Engineer: The target is a bacterial resolvase/invertase-type recombinase catalytic domain-containing protein: MLHKKLRLIGYVRSGGTSLNVEEQKQKIAEYCTEHDHKLVRYSAVDEGMPGLGLHDSLEALKDYDGIIAIDLNRYVKHHEDRLVDLRPLIQKILHEKKVLIAIDEQFETQTAQGQHTALDLLQEWSDRESTIMPPIHEHTDTSNY

The starting minibinder is: DDDEEAEELFWIFFNLHEFEKWIEDLEENPDEDSEESERLLRIYRQDLRTYSYKYEIYKRKRR

Folding the sequences together gives this model.
């Protein structure tokens, strides 16, 4: 399958996985080799929770094509509701025409199918949030205001 | 308690601002991926309505 070679930053966070830092790095490097992507560098490693490593990686996206991690949980600090962290991340990636890759989920936003999957996720979150609002049917918003 | 309330208001304003900005960007810069961009725009518009509602509720509590 022919696809665009991407310049990627590898994001690494310890904890919440059976893979230590070096194993995460190796898995990312193997993915990039297998898919003919350029692994530009790894982030500074975040310990236990997303922090400066993630922030710096996202800042670097202005100069590179995308970010890659072993799974989506690398980006999550609100474990009770992963969409709190993932929604703004995925929205930023899609809005800026960048690529997000999570190896274990086979989540990627490079292909049309991957973008469709990411949009489905954003739609699901949006629908859930809109459903929590109580109905305001007794006083519909008039066109006057 | 006060810090928690101020933080919630900040997040409501931040989200309102981001969705408005993203909507403007998409409307001014349509691209070759128009189906995906149009879908994303519809999601942003729904989110903007959701957070506008949260903001109006928050304002009523502050009266």
């Amino acid at each position: 399958m022919l696809h665009k070679k991407l310049r990627l930053i590898g994001y690494v966070r310890s904890g919440g996985t059976s893979l230590n830092v070096e194993e995460q790095k190796q898995k990312i490097a193997e993915y990039c080799t297998e898919h003919d992507h350029k692994l530009v560098r790894y982030s500074a490693v975040d310990e236990g929770m997303p922090g400066l490593g993630l922030h710096d990686s996202l800042e670097a996206l202005k100069d590179y094509d995308g970010i890659i991690a072993i799974d989506l949980n690398r980006y999550v600090k609100h474990h009770e509701d992963r969409l709190v962290d993932l929604r703004p991340l995925i929205q930023k990636i899609l809005h800026e025409k960048k690529v997000l890759i999570a190896i274990d989920e086979q989540f990627e936003t490079q292909t049309a199918q991957g973008q469709h999957t990411a949009l489905d996720l954003l739609q699901e979150w949006s629908d859930r949030e809109s459903t929590i609002m109580p109905p305001i049917h007794e006083h519909t918003d008039t066109s006057n205001y | 308690d006060d810090d928690e309330e101020a933080e919630e208001l900040f997040w409501i304003f931040f989200n309102l601002h981001e969705f408005e900005k993203w909507i403007e960007d998409l409307e001014e810069n349509p691209d070759e991926d128009s189906e995906e961009s149009e879908r994303l725009l519809r999601i942003y518009r729904q989110d903007l309505r959701t957070y506008s509602y949260k903001y109006e509720i928050y304002k009523r509590k502050r009266r």

Analyst: All structures and binding outcomes here are computed predictions, with nothing measured.

Engineer: Round 1 is D25R/E36D/D47N. Binder D25, on helix 1, hydrogen-bonds to target H95. On helix 2, E36 touches target L119, and D47 hydrogen-bonds to target Q91 and S126. Summarise the binding consequence.

Analyst: Reduced predicted binding, so the start remains the running best. No reliable pose emerges, and no single edit can be blamed.

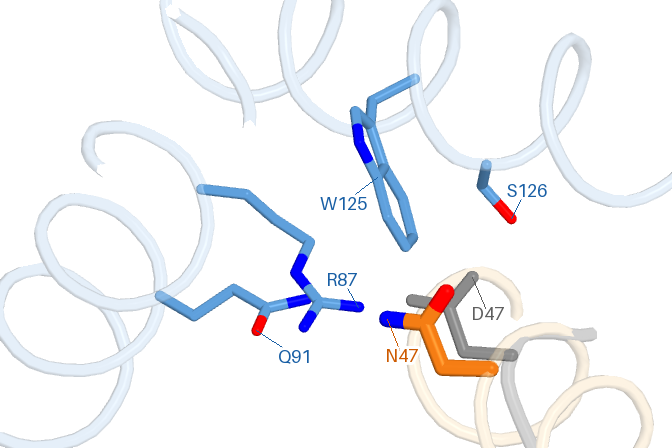
D47N overlaid on the earlier pose near target Q91 and S126, with the old side chain gray, the new orange and target residues blue. Only one of the repeated predictions is pictured each time, with dashes for its possible hydrogen bonds; the text goes by what most predictions agree on, which may be fewer bonds.

Engineer: Binder R39, on helix 2, lies against target L119 and forms a salt bridge with D120. What does R39F do to affinity?

Analyst: It lowers predicted affinity sharply. The pose is uncertain, but phenylalanine cannot keep the salt bridge, which probably contributes.

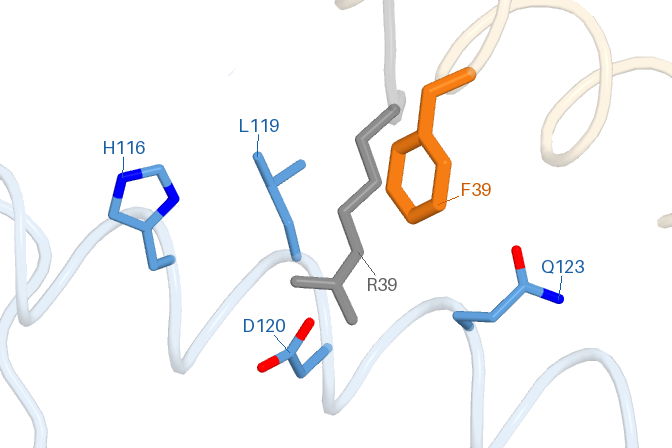
R39F beside target H116, L119 and D120.

Engineer: Binder I43, one turn along, rests against target L122 and Q123. Would I43R be worth keeping?

Analyst: No, predicted binding declines steeply, with no dependable pose. A long, charged side chain may fit poorly against the target's leucine.

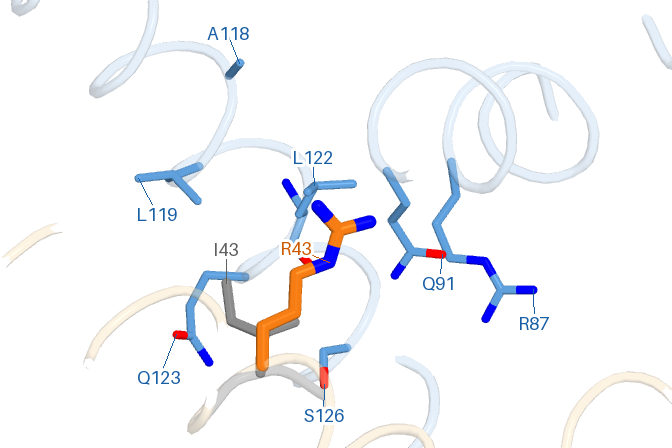
I43R overlaid on the earlier pose near target L119, L122 and Q123.

Engineer: I43Y replaces that same isoleucine. Keep or toss?

Analyst: Toss; modelled binding is far worse. The placement is unresolved, though the ring may be too bulky for this spot.

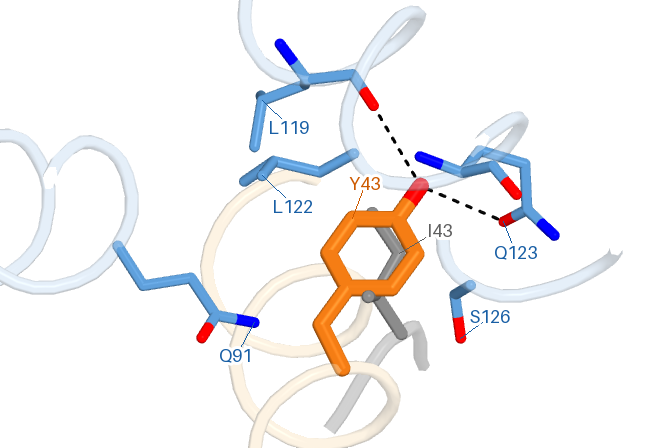
I43Y among target L119, L122 and Q123.

Engineer: E36N/R39T/L40F changes three helix 2 residues touching target L119. Binder R39 also pairs with target D120, and L40 meets target L94. How would you sum up the effect?

Analyst: Weaker predicted binding, without a trustworthy pose. A lost salt bridge or crowding around the target's leucines could be responsible.

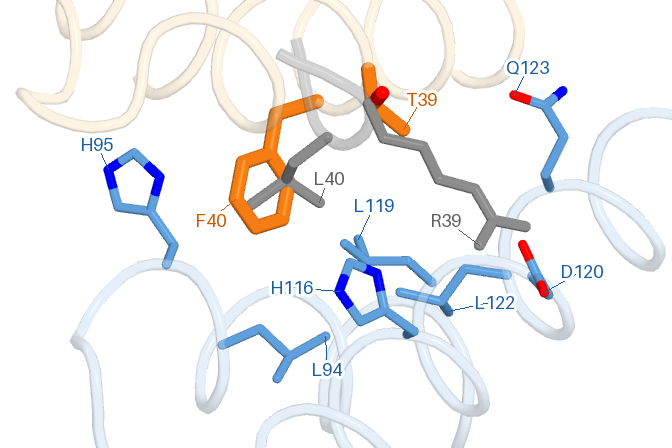
L40F and R39T near target L94, L119 and D120.

Engineer: R39D/I43R/D47L alters the binder's partners for target D120, L122 and S126, respectively. What happens to affinity?

Analyst: It is predicted to fall greatly, and the complex is unresolved. I43R is already costly alone, and aspartate may add repulsion from target D120.

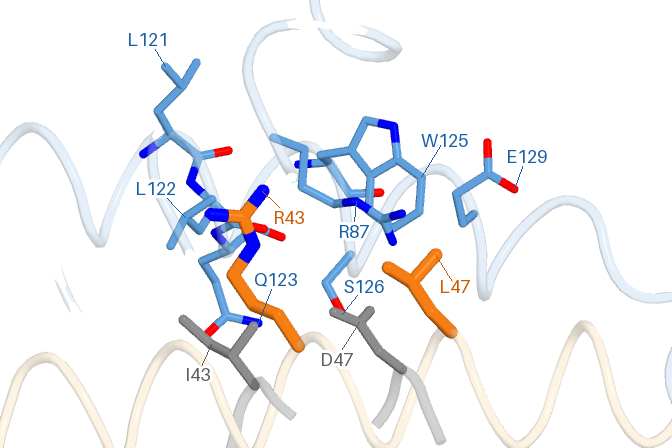
I43R and D47L overlaid on the earlier pose near target L122, Q123 and S126.

Engineer: R39W/I43T/Y53W changes binder R39 and I43 again, plus Y53, which lies farther along helix 2 against target M133 and P134. Is it worth adopting?

Analyst: No, computed binding drops heavily, with no clear pose. Losing arginine's charge and some of isoleucine's nonpolar surface are plausible causes, but the edits cannot be separated.

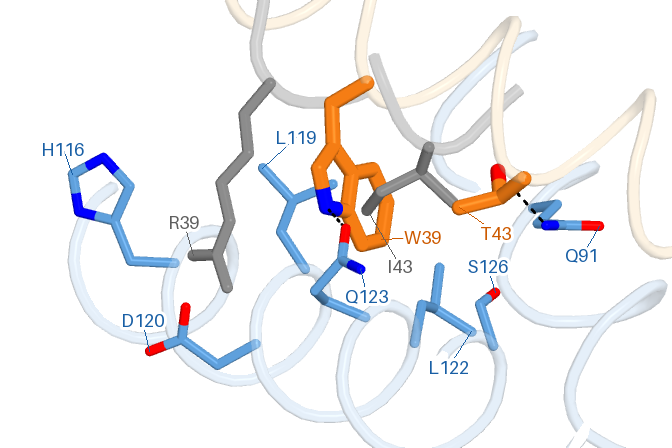
R39W and I43T near target D120, L122 and Q123.

Engineer: I43F puts phenylalanine at the binder's contact with target L122 and Q123. Keep or toss?

Analyst: Toss; predicted binding is much weaker and the pose uncertain. With arginine and tyrosine also failing here, size and shape probably matter beyond hydrophobicity alone.

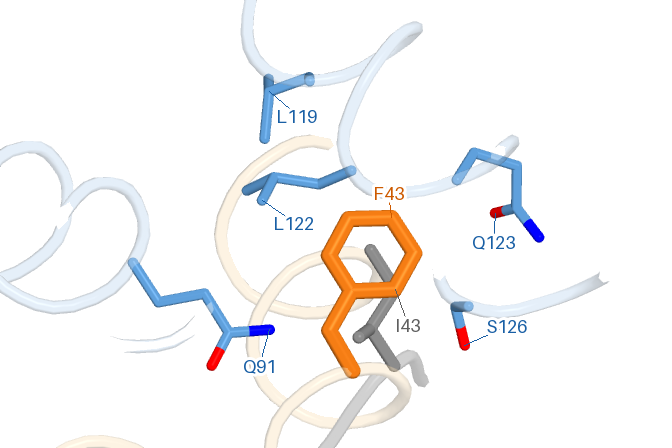
I43F among target L119, L122 and Q123.

Engineer: Binder F19, on helix 1, only grazes target R87 and Q91. Summarise the consequence of F19W.

Analyst: Greatly reduced predicted binding, with no reliable pose. Such faint contacts don't explain so large a loss.

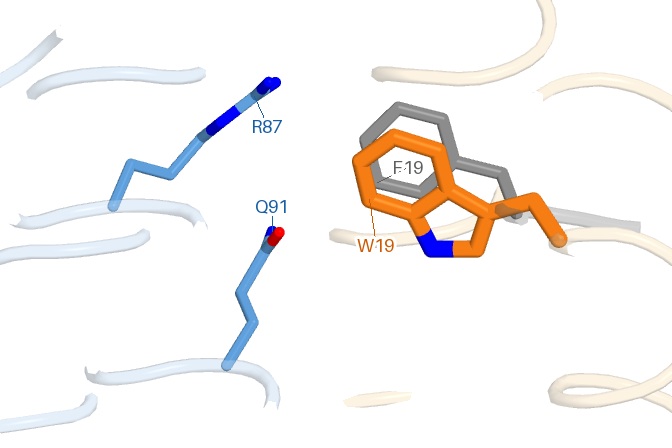
F19W overlaid on the earlier pose near target R87 and Q91.

Engineer: Binder loop residue D31 forms a salt bridge with target K97, as R39 does with target D120. Binder Y51, on helix 2, brushes target R87 and W125. What does D31S/R39Y/Y51F do to affinity?

Analyst: It lowers expected affinity sharply, leaving the pose undetermined. Removing both salt bridges is a likely contributor.

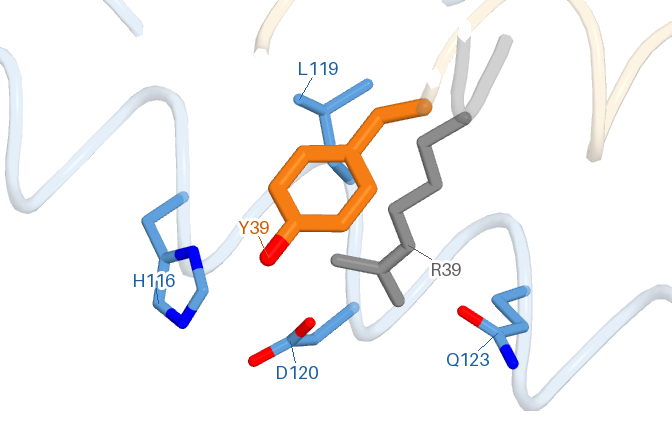
R39Y beside target H116, L119 and D120.

Engineer: Binder D25 hydrogen-bonds to target H95. Would D25E be worth keeping?

Analyst: Yes, predicted binding improves, and this becomes the running best. Glutamate keeps that hydrogen bond. Its extra methylene may let the carboxylate reach the histidine more comfortably.

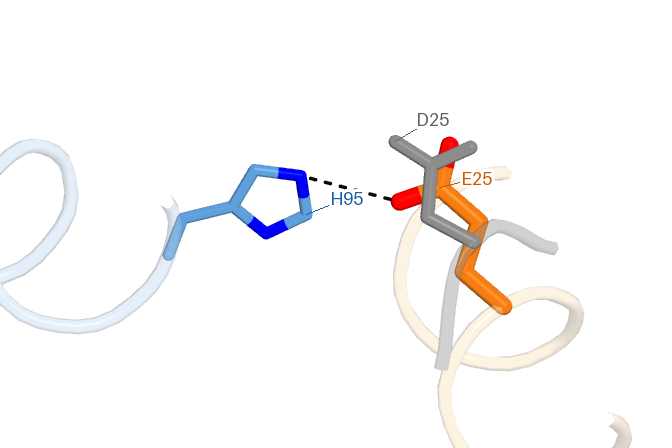
D25E beside target H95.

Engineer: On that design, D47R/Y53P/I57A edits helix 2. Binder D47 hydrogen-bonds to target S126, Y53 touches target M133 and P134, and I57 has no lasting target contact. Keep or toss?

Analyst: Toss; modelled binding worsens greatly, with no settled pose. Proline may disrupt the helix, and the charge reversal may spoil the hydrogen bond.

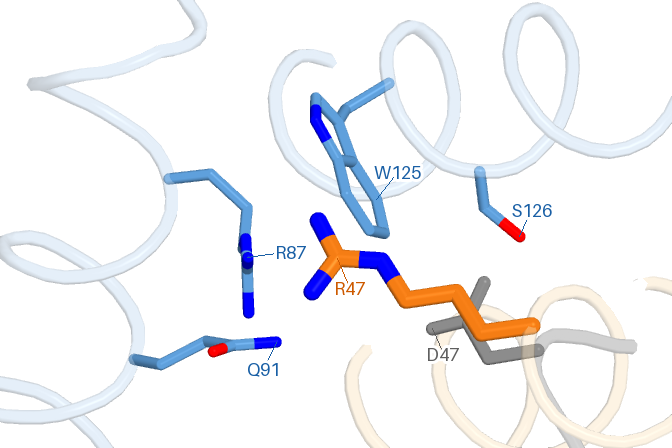
D47R overlaid on the earlier pose near target R87, W125 and S126.

Engineer: Binder Q46, on helix 2, hydrogen-bonds to target D127 and to both the side chain and backbone of S126. It also touches target S130. Sum up the effect of Q46N.

Analyst: Reduced predicted binding. Asparagine keeps only the bond to the target S126 side chain, probably because it is too short for the rest. Elsewhere, binder K54 gains contact with target M133, while binder Y51 loses target W125.

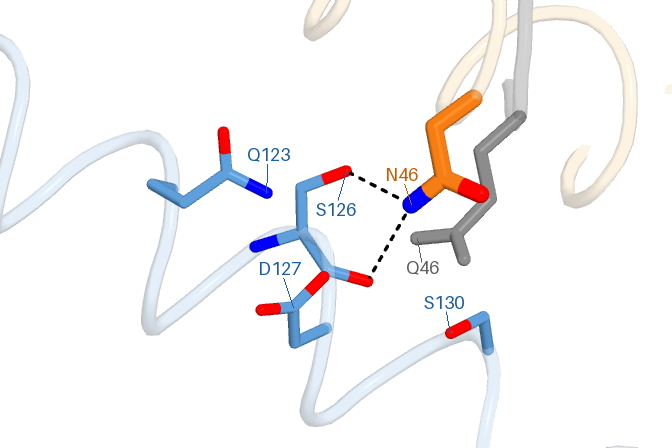
Q46N near target S126, D127 and S130.

Engineer: In the running best, binder R39 hydrogen-bonds to target H116 besides meeting L119 and D120. What does R39K do to affinity?

Analyst: It lowers predicted affinity. Lysine retains the salt bridge and touches target L119, but loses the H116 bond and the packing against D120. Arginine's broad guanidinium group seems to supply more than charge.

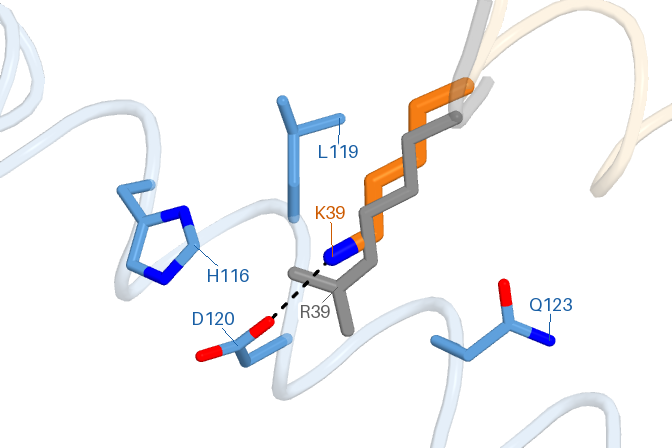
R39K beside target H116, L119 and D120.

Engineer: Binder E36 now touches target Q115 and L119, I43 meets target L122 and Q123, and Y53 meets target M133 and P134. Is E36D/I43Y/Y53Q worth adopting?

Analyst: No, computed binding declines steeply, and no credible pose emerges. I43Y could account for this, given its earlier result alone.

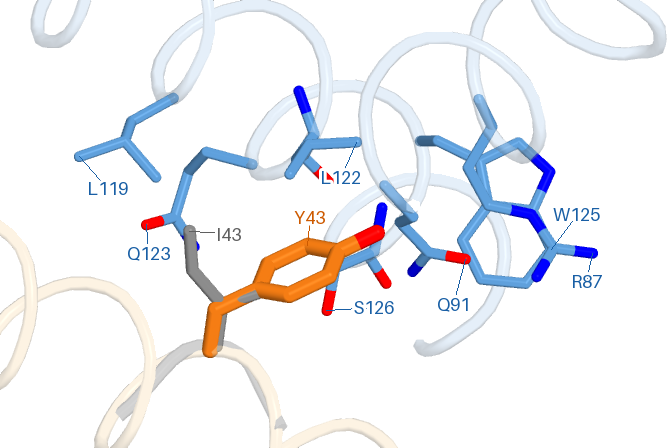
I43Y overlaid on the earlier pose near target L119, L122 and Q123.

Engineer: Binder N15, on helix 1, makes only glancing contact with target R87. N15Y: keep or toss?

Analyst: Keep; predicted binding improves, so it joins D25E in the running best. The tyrosine still only skims target R87. Binder E32 gains contact with target K97, and binder E35 with target H116. Binder Q46 trades its contact with target S130 for a hydrogen bond to Q123. The benefit may therefore be indirect, through a shift in how the binder sits.

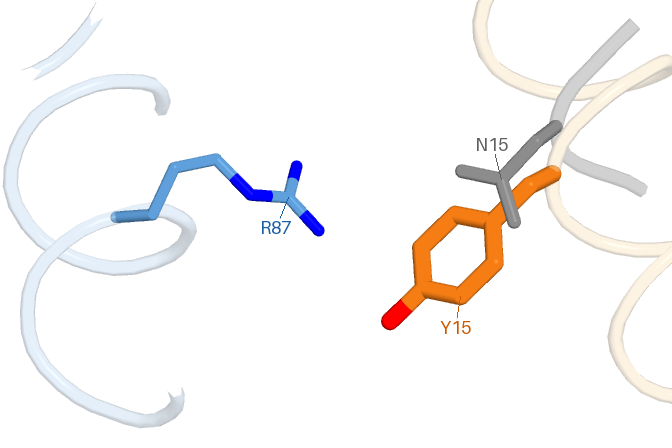
N15Y beside target R87.

Engineer: H17S/E18S/N29D changes two helix 1 residues and a loop residue, none in steady contact with the target. Summarise the binding consequence.

Analyst: Enhanced predicted binding, and all three edits enter the running best. Neither serine engages the target. Binder D29 forms a salt bridge with target K97, while binder E32 loses its bridge and packing there. Aspartate may be the better-placed partner, though its contribution isn't isolated.

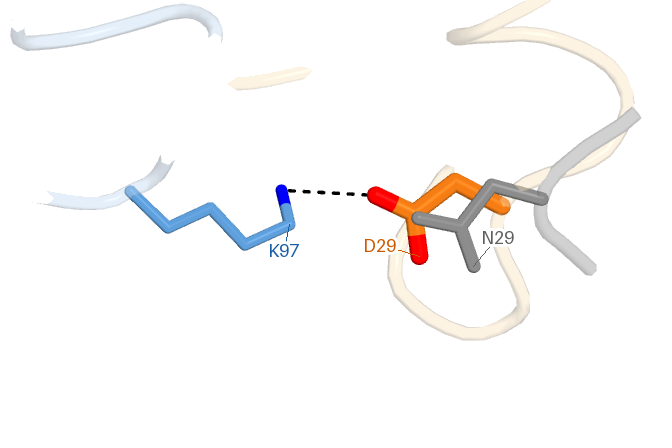
N29D beside target K97.

Engineer: On helix 2, binder E36 now touches target A112, Q115, H116 and L119, hydrogen-bonding to the histidine. Binder T50 meets target E129 and S130, and Y58 has no persistent partner. What does E36V/T50I/Y58Q do to affinity?

Analyst: It lowers predicted affinity. Valine keeps only target Q115 and L119, isoleucine adds target M133, and glutamine stays unengaged. Binder Q46 swaps its bond to target Q123 for one to S126 and regains S130, while binder R49 reaches target M133. Binder I43 loses target L119, and binder Y44 loses its bond to target Q91. The lost polar contacts may outweigh the added packing.

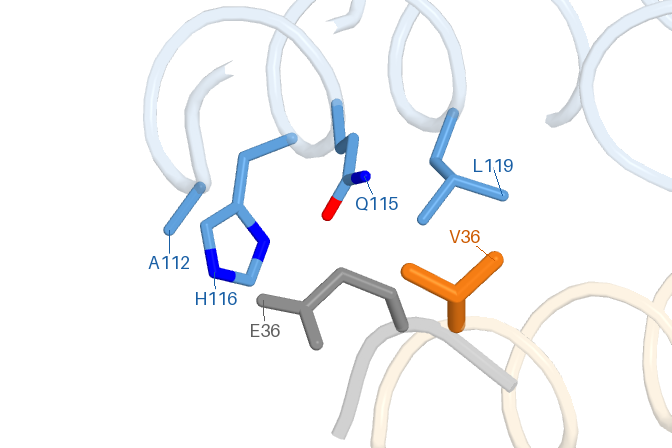
E36V near target A112, Q115, H116 and L119.

Engineer: Which design is best overall?

Analyst: N15Y/H17S/E18S/D25E/N29D, which is predicted to bind far better than the start and has a confidently modelled interface: DDDEEAEELFWIFFYLSSFEKWIEELEEDPDEDSEESERLLRIYRQDLRTYSYKYEIYKRKRR

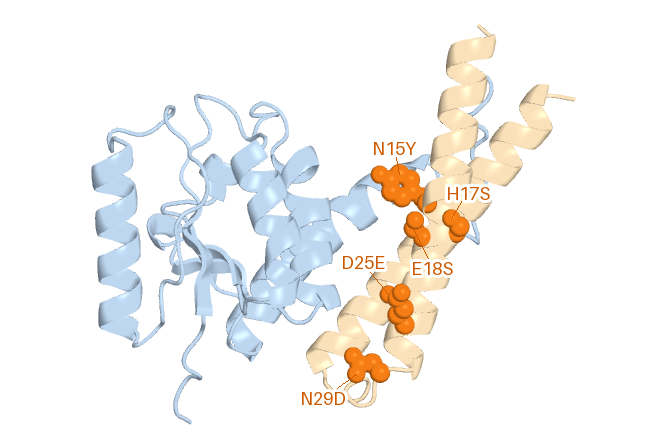
The final complex, with the target pale blue, the binder pale orange and side chains that differ from the start as orange spheres.

Engineer: What does this target want from a binder?

Analyst: The predictions favor leaving helix 2's binding face intact. Aliphatic binder residues L40 and I43 cover the patch formed by target L94, L119 and L122. Nearby, binder W22, L26 and Y44 gather around target H95, with both aromatics also meeting Q91.

Around that core, they favor polar side chains with enough reach: arginine at binder 39 for target H116 and D120, and glutamine at binder 46 for target Q123 and D127. The best design also keeps binder E36 bonded to target H116, binder D47 to target S126, and binder K54 paired with target E129, though none is tested alone.

The predicted gains come from helix 1 and the loop: glutamate at binder 25 for target H95, tyrosine at binder 15, and aspartate at binder 29 for target K97, together with the two serines. The predictions argue against aromatics or arginine at binder 43, tryptophan at 19, shortening Q46, and replacing R39, even with lysine.